Surface arginines and a phosphatase loop: single-helix recognition by a computed minibinder

Target Arg31 is the most distinctive residue of this site: a positively charged side chain on a helix, with a second arginine, target Arg32, right beside it. The target is a phosphatase from Devosia, and the binder is a 65-residue minibinder. Nearby lie target Gln27 and Thr28 on the same helix, and loops carrying target Asp70, Leu106, Gln107, Arg109 and Thr170. All structures and all changes in binding described here come from a structure prediction model, and no experiment has confirmed them.

Target sequence: MSELFAPLTDGTGHPNRWPAAMLVCSQTEARRNGVEWAPSHIISIYGPESRYLGLPDFDQSRQLHSRFEDVVDPTAPGAPSTVHVEEVLRFVEGLPKDARLMIHCLQGRTRAAAIALGILAKTLPADKAGQTVFRSVAQASPNPLVVALFDRVLKLDGKLIKAGRKFPATGLRAAVA

Starting binder sequence: MIEEIIEFLEKVKGELEEELAKVRELIAIPGHSYGEQFSLWDIEVYIEDMIFDAELAIKELRKMQ

The two are predicted to dock like this:
């Protein structure tokens, strides 16, 4: 169902490897395959009124729960803000060099993909981060509001927004649409 | 009766698998609006979760036998 996300670095454990592996997946994929993939840390994204359906016995000190809706209007109820982006950045700043980071939302294509794109942009040029997500997350459609918030907080001068615009808004590739 | 509950859940799982296939066929049809596409992907995952919940329930019931 969901693709495994290849690590950014060669896995040698050097300080510039970070995180050692990433997986972007749906809520169902996290539930079915989470134990086997053996995440060291999890970012779970779900709406403010949604019930968490994830890994029930996972160590909560290694899990970030982020509550925002999959919307693109910043004034909409439950819309993401820079607070959510800053929470993510603080969480990943504390990751050990050998971390295995799972990121999931409901479908794994919109909010989780945008979070992964933002995290990758800390260590990769924005266009390379975009290529990595495009190759690794099937039918990715990163939420453009979340992408814009990361671009702002990371001071990327629109470069991440530009990378995000290369994805179809519905997960459809430009050659299909 | 534990076995009767298991049989019911296996039937429910089978029916959900049939409906999941239909939802995936809908997803494959071109021309959905962005909102429709996102809703169909959400529905797909909700059905996948229901199937997994049935599997978990069956697993727990079988431990009681």
């Amino acid at each position: 169902m969901s693709e495994l996300f290849a690590p950014l670095t060669d896995g040698t454990g050097h300080p510039n490897r970070w995180p050692a592996a990433m997986l972007v997946c749906s809520q169902t994929e996290a539930r079915r395959n989470g134990v086997e993939w053996a995440p060291s840390h999890i970012i779970s994204i779900y709406g403010p009124e949604s019930r968490y359906l994830g890994l029930p016995d996972f160590d909560q000190s290694r899990q970030l729960h982020s509550r925002f809706e999959d919307v693109v209007d910043p004034t909409a109820p439950g819309a993401p803000s820079t607070v959510h982006v800053e929470e993510v950045l603080r969480f990943v700043e504390g990751l050990p060099k050998d971390a295995r980071l799972m990121i999931h939302c409901l479908q794994g294509r919109t909010r989780a993909a945008a979070i992964a794109l933002g995290i990758l942009a800390k260590t990769l040029p924005a266009d390379k981060a975009g290529q990595t997500v495009f190759r690794s997350v099937a039918q990715a459609s990163p939420n453009p509001l979340v992408v814009a918030l990361f671009d702002r907080v990371l001071k990327l001068d629109g470069k991440l927004i530009k990378a995000g615009r290369k994805f179809p808004a519905t997960g459809l590739r430009a050659a299909v649409a | 009766m534990i076995e009767e509950i298991i049989e019911f859940l296996e039937k429910v799982k089978g029916e959900l698998e049939e409906e999941l296939a239909k939802v995936r066929e809908l997803i494959a049809i071109p021309g959905h609006s962005y909102g429709e596409q996102f809703s169909l992907w959400d529905i797909e995952v909700y059905i996948e979760d229901m199937i997994f919940d049935a599997e978990l329930a069956i697993k727990e019931l079988r431990k009681m036998q």

In the starting model, the second helix of the binder makes the steady contacts. Its acidic residues Asp49 and Asp53 form salt bridges with target Arg31, Glu55 pairs with target Arg32, and Glu44 pairs with target Arg109. Between these charges, binder Trp41, Val45 and Tyr46 cover the loop around target Leu106 and Gln107, while Tyr34 and Phe38 sit towards target Thr170 and Thr110.

Trial 1 tests p.Gly14Ala + p.Trp41Leu + p.Asp49Asn on the starting design. Binder Gly14, on the first helix, has no steady contact. Trp41 lies against target Gln107, Arg109, Thr170 and Gly171, and Asp49 hydrogen-bonds to target Gln27 and Thr28 and forms a salt bridge with target Arg31. Predicted binding is weaker, and the starting design remains the best design so far. The model finds no reliable placement for the variant, so no new contacts can be read. A likely factor is the loss of a negative charge facing target Arg31, though the smaller side chain at 41 may matter as much.

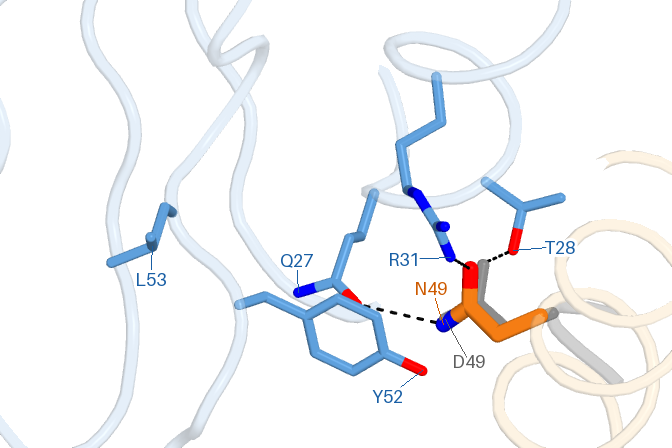
Close-up of p.Asp49Asn near target Gln27, Thr28 and Arg31, with the old side chain in gray, the new one in orange and target residues in blue. The close-ups each come from a single predicted structure, whose polar contacts are dashed; the discussion ignores those that don't recur across predictions.

Trial 2 tests p.Arg24Met + p.Ser33Tyr + p.Tyr46Ile. Binder Arg24 only grazes target Met1, Ser33 in the loop between the helices has no steady contact, and Tyr46 packs against target Leu106. The triple mutation is predicted to impair binding, so the best design so far is unchanged. Again the model settles on no dependable pose. Losing the aromatic ring at 46 may weaken the cover over target Leu106, but the three mutations cannot be separated.

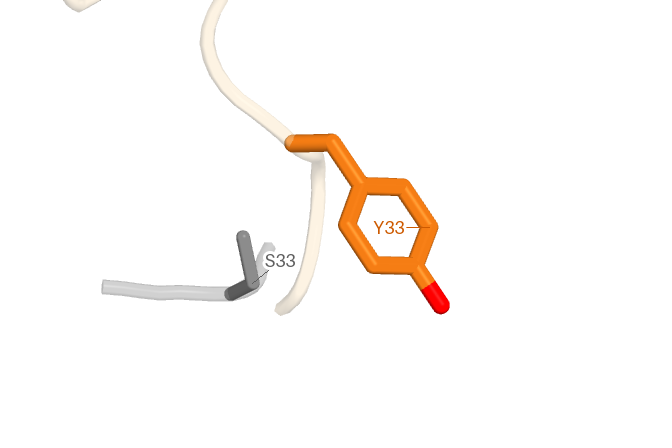
Close-up of p.Ser33Tyr laid onto the earlier design's pose, where no target residue is close enough to be drawn.

Trial 3 tests p.Ser33Asp + p.Phe38Tyr. Binder Ser33 still has no steady partner in the best design so far, and Phe38 packs against target Thr110. The pair is predicted to be about neutral and is not carried forward. The pose shifts: Tyr38 now hydrogen-bonds to and packs against target Asp70, and its backbone bonds to target Gln107, while the backbone of binder Val45 gains a bond to target Thr28. Asp33 touches nothing steadily. The polar hydroxyl of tyrosine probably suits target Asp70, yet the new contacts bring no overall gain.

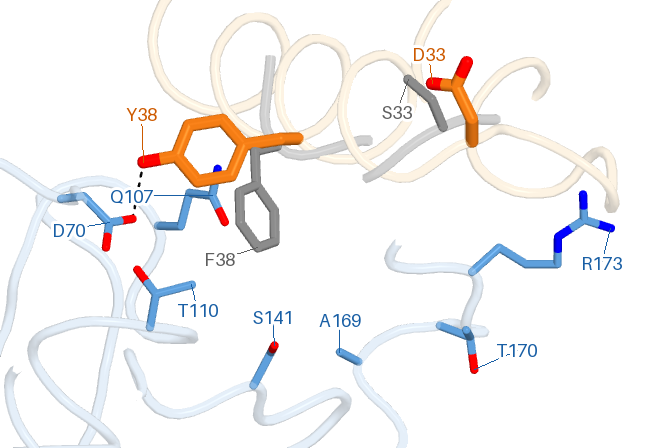
Close-up of p.Phe38Tyr and p.Ser33Asp, with target Asp70, Gln107 and Thr110 among the residues drawn.

Trial 4 tests p.Gln37Ser + p.Val45Thr + p.Ile51Tyr. Binder Gln37 lightly touches target Thr170, Val45 packs on target Leu106, and Ile51 brushes target Arg32. Computed binding goes down, and the best design so far stays in place. No trustworthy pose emerges. Threonine is more polar than valine and may be a poorer match for the greasy side chain of target Leu106, but the other two mutations could equally be responsible.

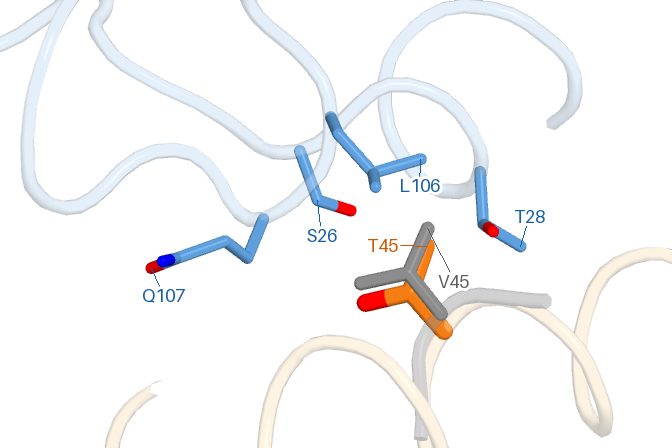
Close-up of p.Val45Thr near target Thr28, Leu106 and Gln107.

Trial 5 tests p.Arg24Met + p.Tyr34Trp + p.Glu48Tyr. Binder Arg24 has only its faint contact with target Met1, Tyr34 packs on target Ala169 and Thr170, and Glu48 packs on target Thr28. The combination is predicted to be deleterious and is set aside. The variant has no well-defined placement. Both interface mutations add bulk, and Glu48Tyr also removes a negative charge, so crowding or lost charge may contribute.

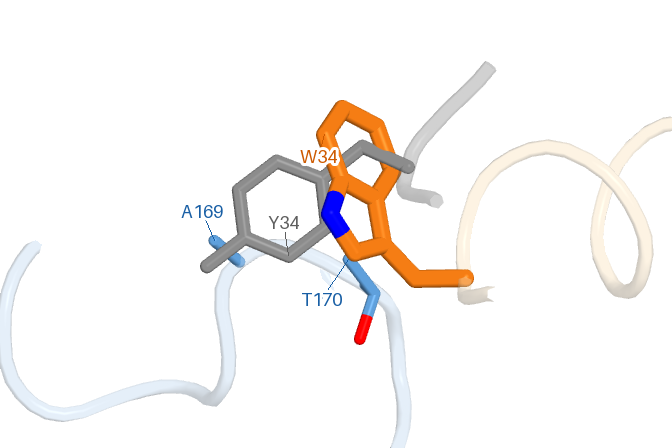
Close-up of p.Tyr34Trp near target Ala169 and Thr170.

Trial 6 tests p.Asp49Thr + p.Phe52Asp. Binder Asp49 is the partner of target Gln27, Thr28 and Arg31, and Phe52 packs across target Arg31 and Arg32. This variant scores below the best design so far, which is kept. The model cannot place it with confidence. The pair moves a negative charge from 49 to 52 and removes the ring, and the new charge evidently does not make up for what is lost.

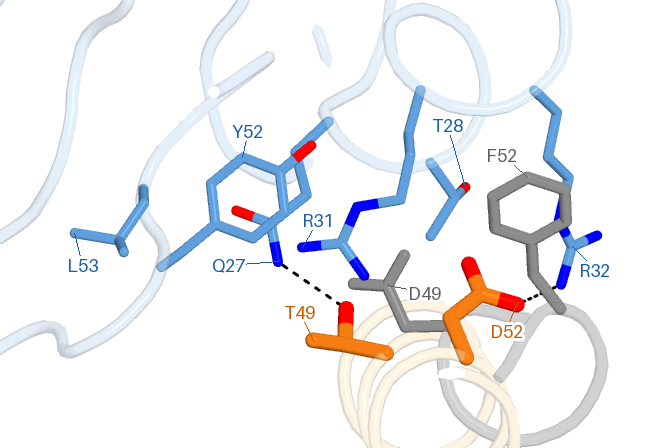
Close-up of p.Asp49Thr and p.Phe52Asp, with target Gln27, Thr28, Arg31 and Arg32 among the residues drawn.

Trial 7 tests p.Glu44Asp + p.Glu48Asp + p.Glu55Lys. Binder Glu44 forms a salt bridge with target Arg109, Glu48 packs on target Thr28, and Glu55 forms a salt bridge with target Arg32. Predicted binding is weaker, and nothing is carried forward. With no clear pose to inspect, charge offers the simplest reading: lysine at 55 would put a positive side chain near a positive arginine. The two shorter acids may also reach less well.

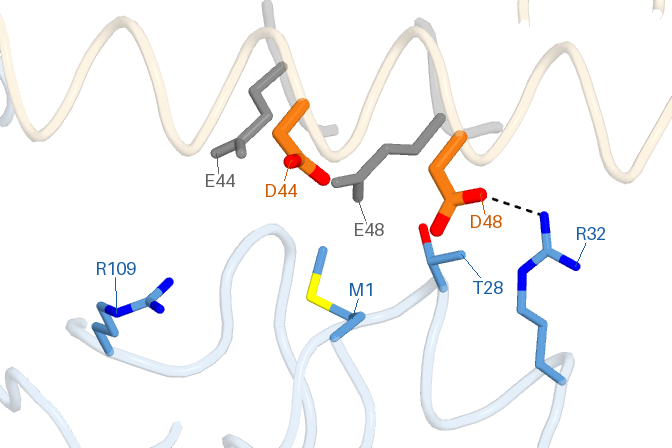
Close-up of p.Glu48Asp and p.Glu44Asp near target Thr28 and Arg109, with target Met1 and Arg32 also drawn.

Trial 8 tests p.Val45Ala + p.Asp49Glu + p.Phe52Leu. In the best design so far, still the starting one, binder Val45 packs on target Leu106, Asp49 bonds to target Gln27, Thr28 and Arg31, and Phe52 packs on target Arg31 and Arg32. The triple mutation is predicted to improve binding and becomes the best design so far. Ala45 touches target Leu106 and Gln107. Glu49 keeps the earlier bonds and adds packing on target Gln27, Thr28 and Arg31 plus a hydrogen bond to the backbone of target Thr28. Leu52 covers target Thr28 as well as both arginines. The longer acid at 49 probably reaches more of the helix, though the gain belongs to the set.

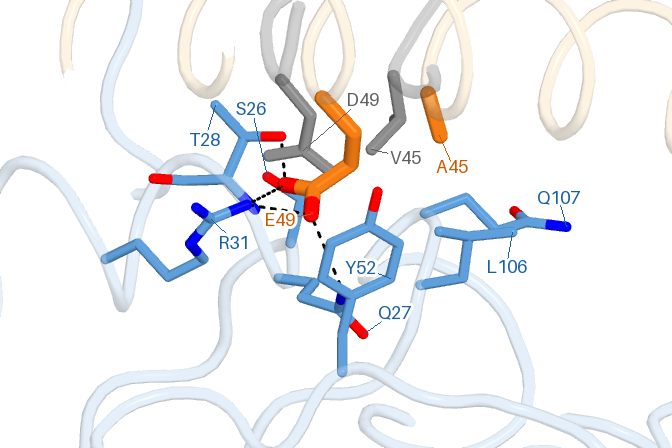
Close-up of p.Asp49Glu and p.Val45Ala, with target Gln27, Thr28, Arg31, Leu106 and Gln107 among the residues drawn.

Trial 9 tests p.Ala28Ser + p.Asp42Gln on that new design. Binder Ala28, on the first helix, has no steady contact, and Asp42 packs on target Leu106 and hydrogen-bonds to target Gln107. Computed binding goes up, and both mutations are carried forward. Gln42 keeps the hydrogen bond to target Gln107 but no longer packs on target Leu106, and Ser28 merely grazes target Leu172. These contacts do not explain the improvement.

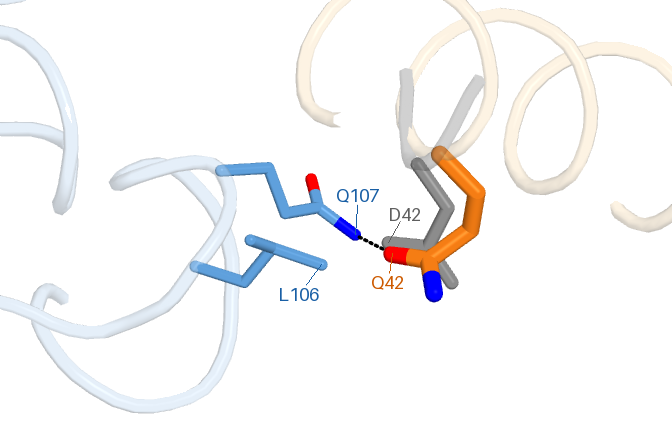
Close-up of p.Asp42Gln near target Leu106 and Gln107.

Trial 10 tests p.Ile27Val + p.Phe38Gln + p.Glu49Gln. Binder Ile27 makes slight contact with target Gln139 and Leu172, Phe38 now packs on target Asp70, and Glu49 holds target Gln27, Thr28 and Arg31. Predicted binding is much weaker, and the mutations are dropped. Gln49 retains only loose contacts around target Gln27, Thr28 and Arg31, without the hydrogen bonds or salt bridge. Gln38 also touches its neighbors only lightly, and binder Gln42 loses its bond to target Gln107. Binder Tyr34 trades target Ala169 for target Val72. Removing the charge that faces target Arg31 is the likeliest main cause.

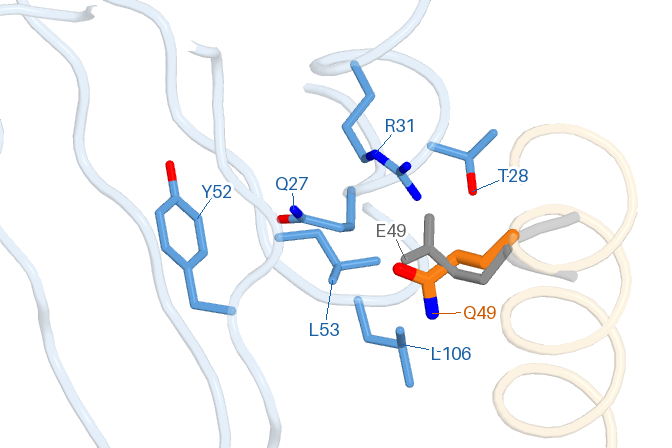
Close-up of p.Glu49Gln, with target Gln27, Thr28, Arg31 and Leu106 among the residues drawn.

Trial 11 tests p.Glu49Asp + p.Leu52Phe, returning both positions to their starting residues. Binder Glu49 bonds to target Gln27, Thr28 and Arg31, and Leu52 packs on target Thr28, Arg31 and Arg32. The pair is predicted to be strongly deleterious, and the best design so far stands. No firm pose is available. The shorter acid may reach target Arg31 less well in this altered background, but the pair leaves the cause open.

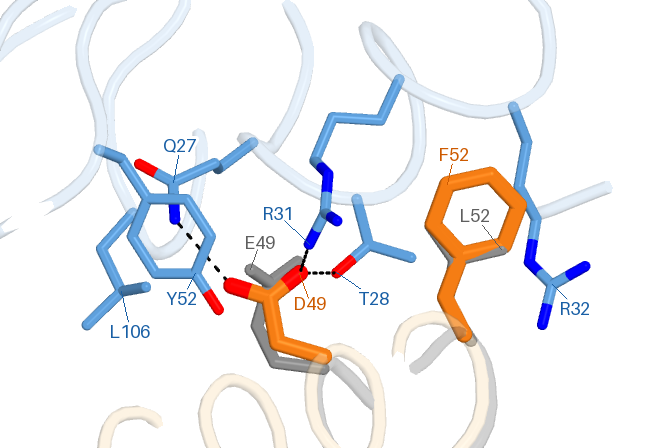
Close-up of p.Glu49Asp and p.Leu52Phe, with target Gln27, Thr28, Arg31 and Arg32 among the residues drawn.

Trial 12 tests p.Phe38Ser + p.Ile43Thr. Binder Phe38 packs on target Asp70, and Ile43 has no steady target contact. The variant scores above the best design so far and replaces it. Ser38 hydrogen-bonds to target Asp70 and Gln107, and its backbone also bonds to target Gln107. Binder Tyr34 now bonds to and packs on target Asp70 and reaches target Val72, giving up target Ala169, while Gln42 loses its bond to target Gln107. Thr43 remains without a steady contact. A small polar residue at 38 plausibly suits this polar spot better than a large greasy ring.

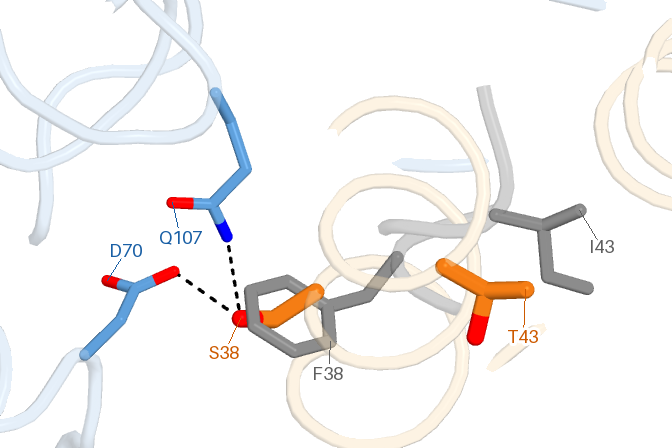
Close-up of p.Phe38Ser and p.Ile43Thr near target Asp70 and Gln107.

Trial 13 tests p.Ser28Arg + p.Gln42Asn + p.Leu52Phe. Binder Ser28 grazes target Ala174, Gln42 packs on target Leu106, and Leu52 packs on target Thr28, Arg31 and Arg32. The outcome is predicted to be roughly neutral, so the best design so far is retained. Asn42 and Phe52 keep the same partners as the residues they replace, and Arg28 only brushes target Leu172. Binder Ala45 gains packing on target Gln107 and the backbone of Glu49 gains a bond to target Thr28, but Ser38 loses both its bonds to target Gln107. Gains and losses may simply offset each other.

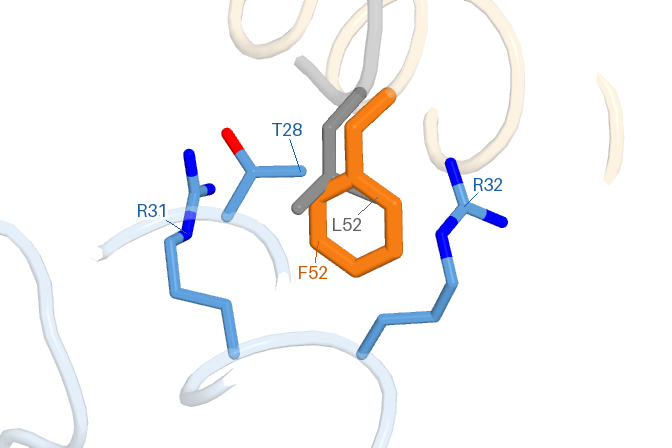
Close-up of p.Leu52Phe near target Thr28, Arg31 and Arg32.

Trial 14 tests p.Leu52Asn + p.Leu56Gly. Binder Leu52 covers target Thr28, Arg31 and Arg32, and Leu56 only just meets target Arg31. Predicted binding is much weaker, and neither mutation is kept. The model offers no secure pose. Asparagine is smaller and more polar than leucine, and glycine tends to loosen a helix, so either mutation could do harm.

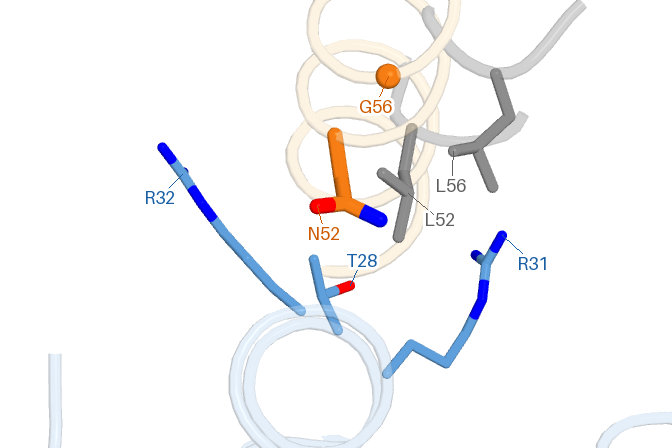
Close-up of p.Leu52Asn and p.Leu56Gly near target Thr28, Arg31 and Arg32.

Trial 15 tests p.Tyr34Asn + p.Glu48Ser. Binder Tyr34 hydrogen-bonds to target Asp70 and Asn143 and packs on both, as well as on target Val72 and Pro144. Glu48 packs on target Thr28. The pair is predicted to impair binding, and the best design so far is unchanged. The pose shifts: Asn34 has only faint contact with target Ala169, Thr170 and Gly171, and binder Ser38 loses its bonds to target Asp70 and Gln107. Ser48 still packs on target Thr28, and Ala45 gains packing on target Gln107. Losing the large aromatic ring at 34 is the likelier cause, although Glu48Ser also removes a charge.

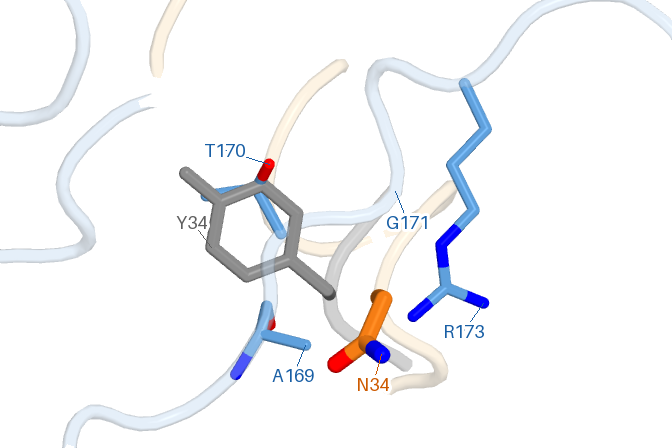
Close-up of p.Tyr34Asn, the old binder laid onto the new pose, with target Ala169, Thr170 and Gly171 among the residues drawn.

The best design overall is the one from trial 12, which combines the mutations of trials 8, 9 and 12. It is predicted to bind far more strongly than the starting design, with a confidently modelled interface.

Final binder sequence: MIEEIIEFLEKVKGELEEELAKVRELISIPGHSYGEQSSLWQTEAYIEEMILDAELAIKELRKMQ

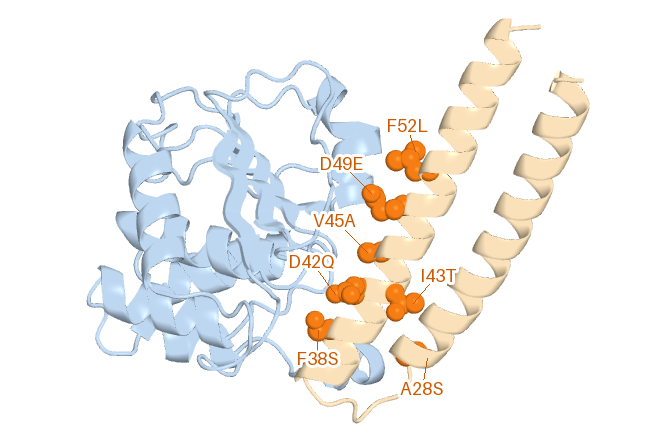
The whole final complex, with the target in pale blue, the binder in pale orange and the side chains that differ from the start as orange spheres.

For this target, the predictions favor a binder helix whose acidic side chains face the arginines. Position 49 is the clearest case: glutamate is the favored residue, and every variant with asparagine, threonine or glutamine there loses, as does the return to aspartate, though always alongside other mutations. Acids at 44, 53 and 55 pair with target Arg109, Arg31 and Arg32, and a lysine at 55 is best avoided. Position 52 wants a sizeable hydrophobic side chain; leucine and phenylalanine both appear workable, while aspartate and asparagine occur only in losing combinations. Near target Asp70 and Gln107, position 38 favors small, polar serine, and position 34 favors tyrosine over the tryptophan and asparagine tried. Aromatic residues at 41 and 46, with a small alanine at 45, cover the loop around target Leu106 and Gln107. Position 42 is more forgiving, accepting glutamine and probably asparagine. Because most mutations were tried together, these preferences are best treated as leads to test one at a time.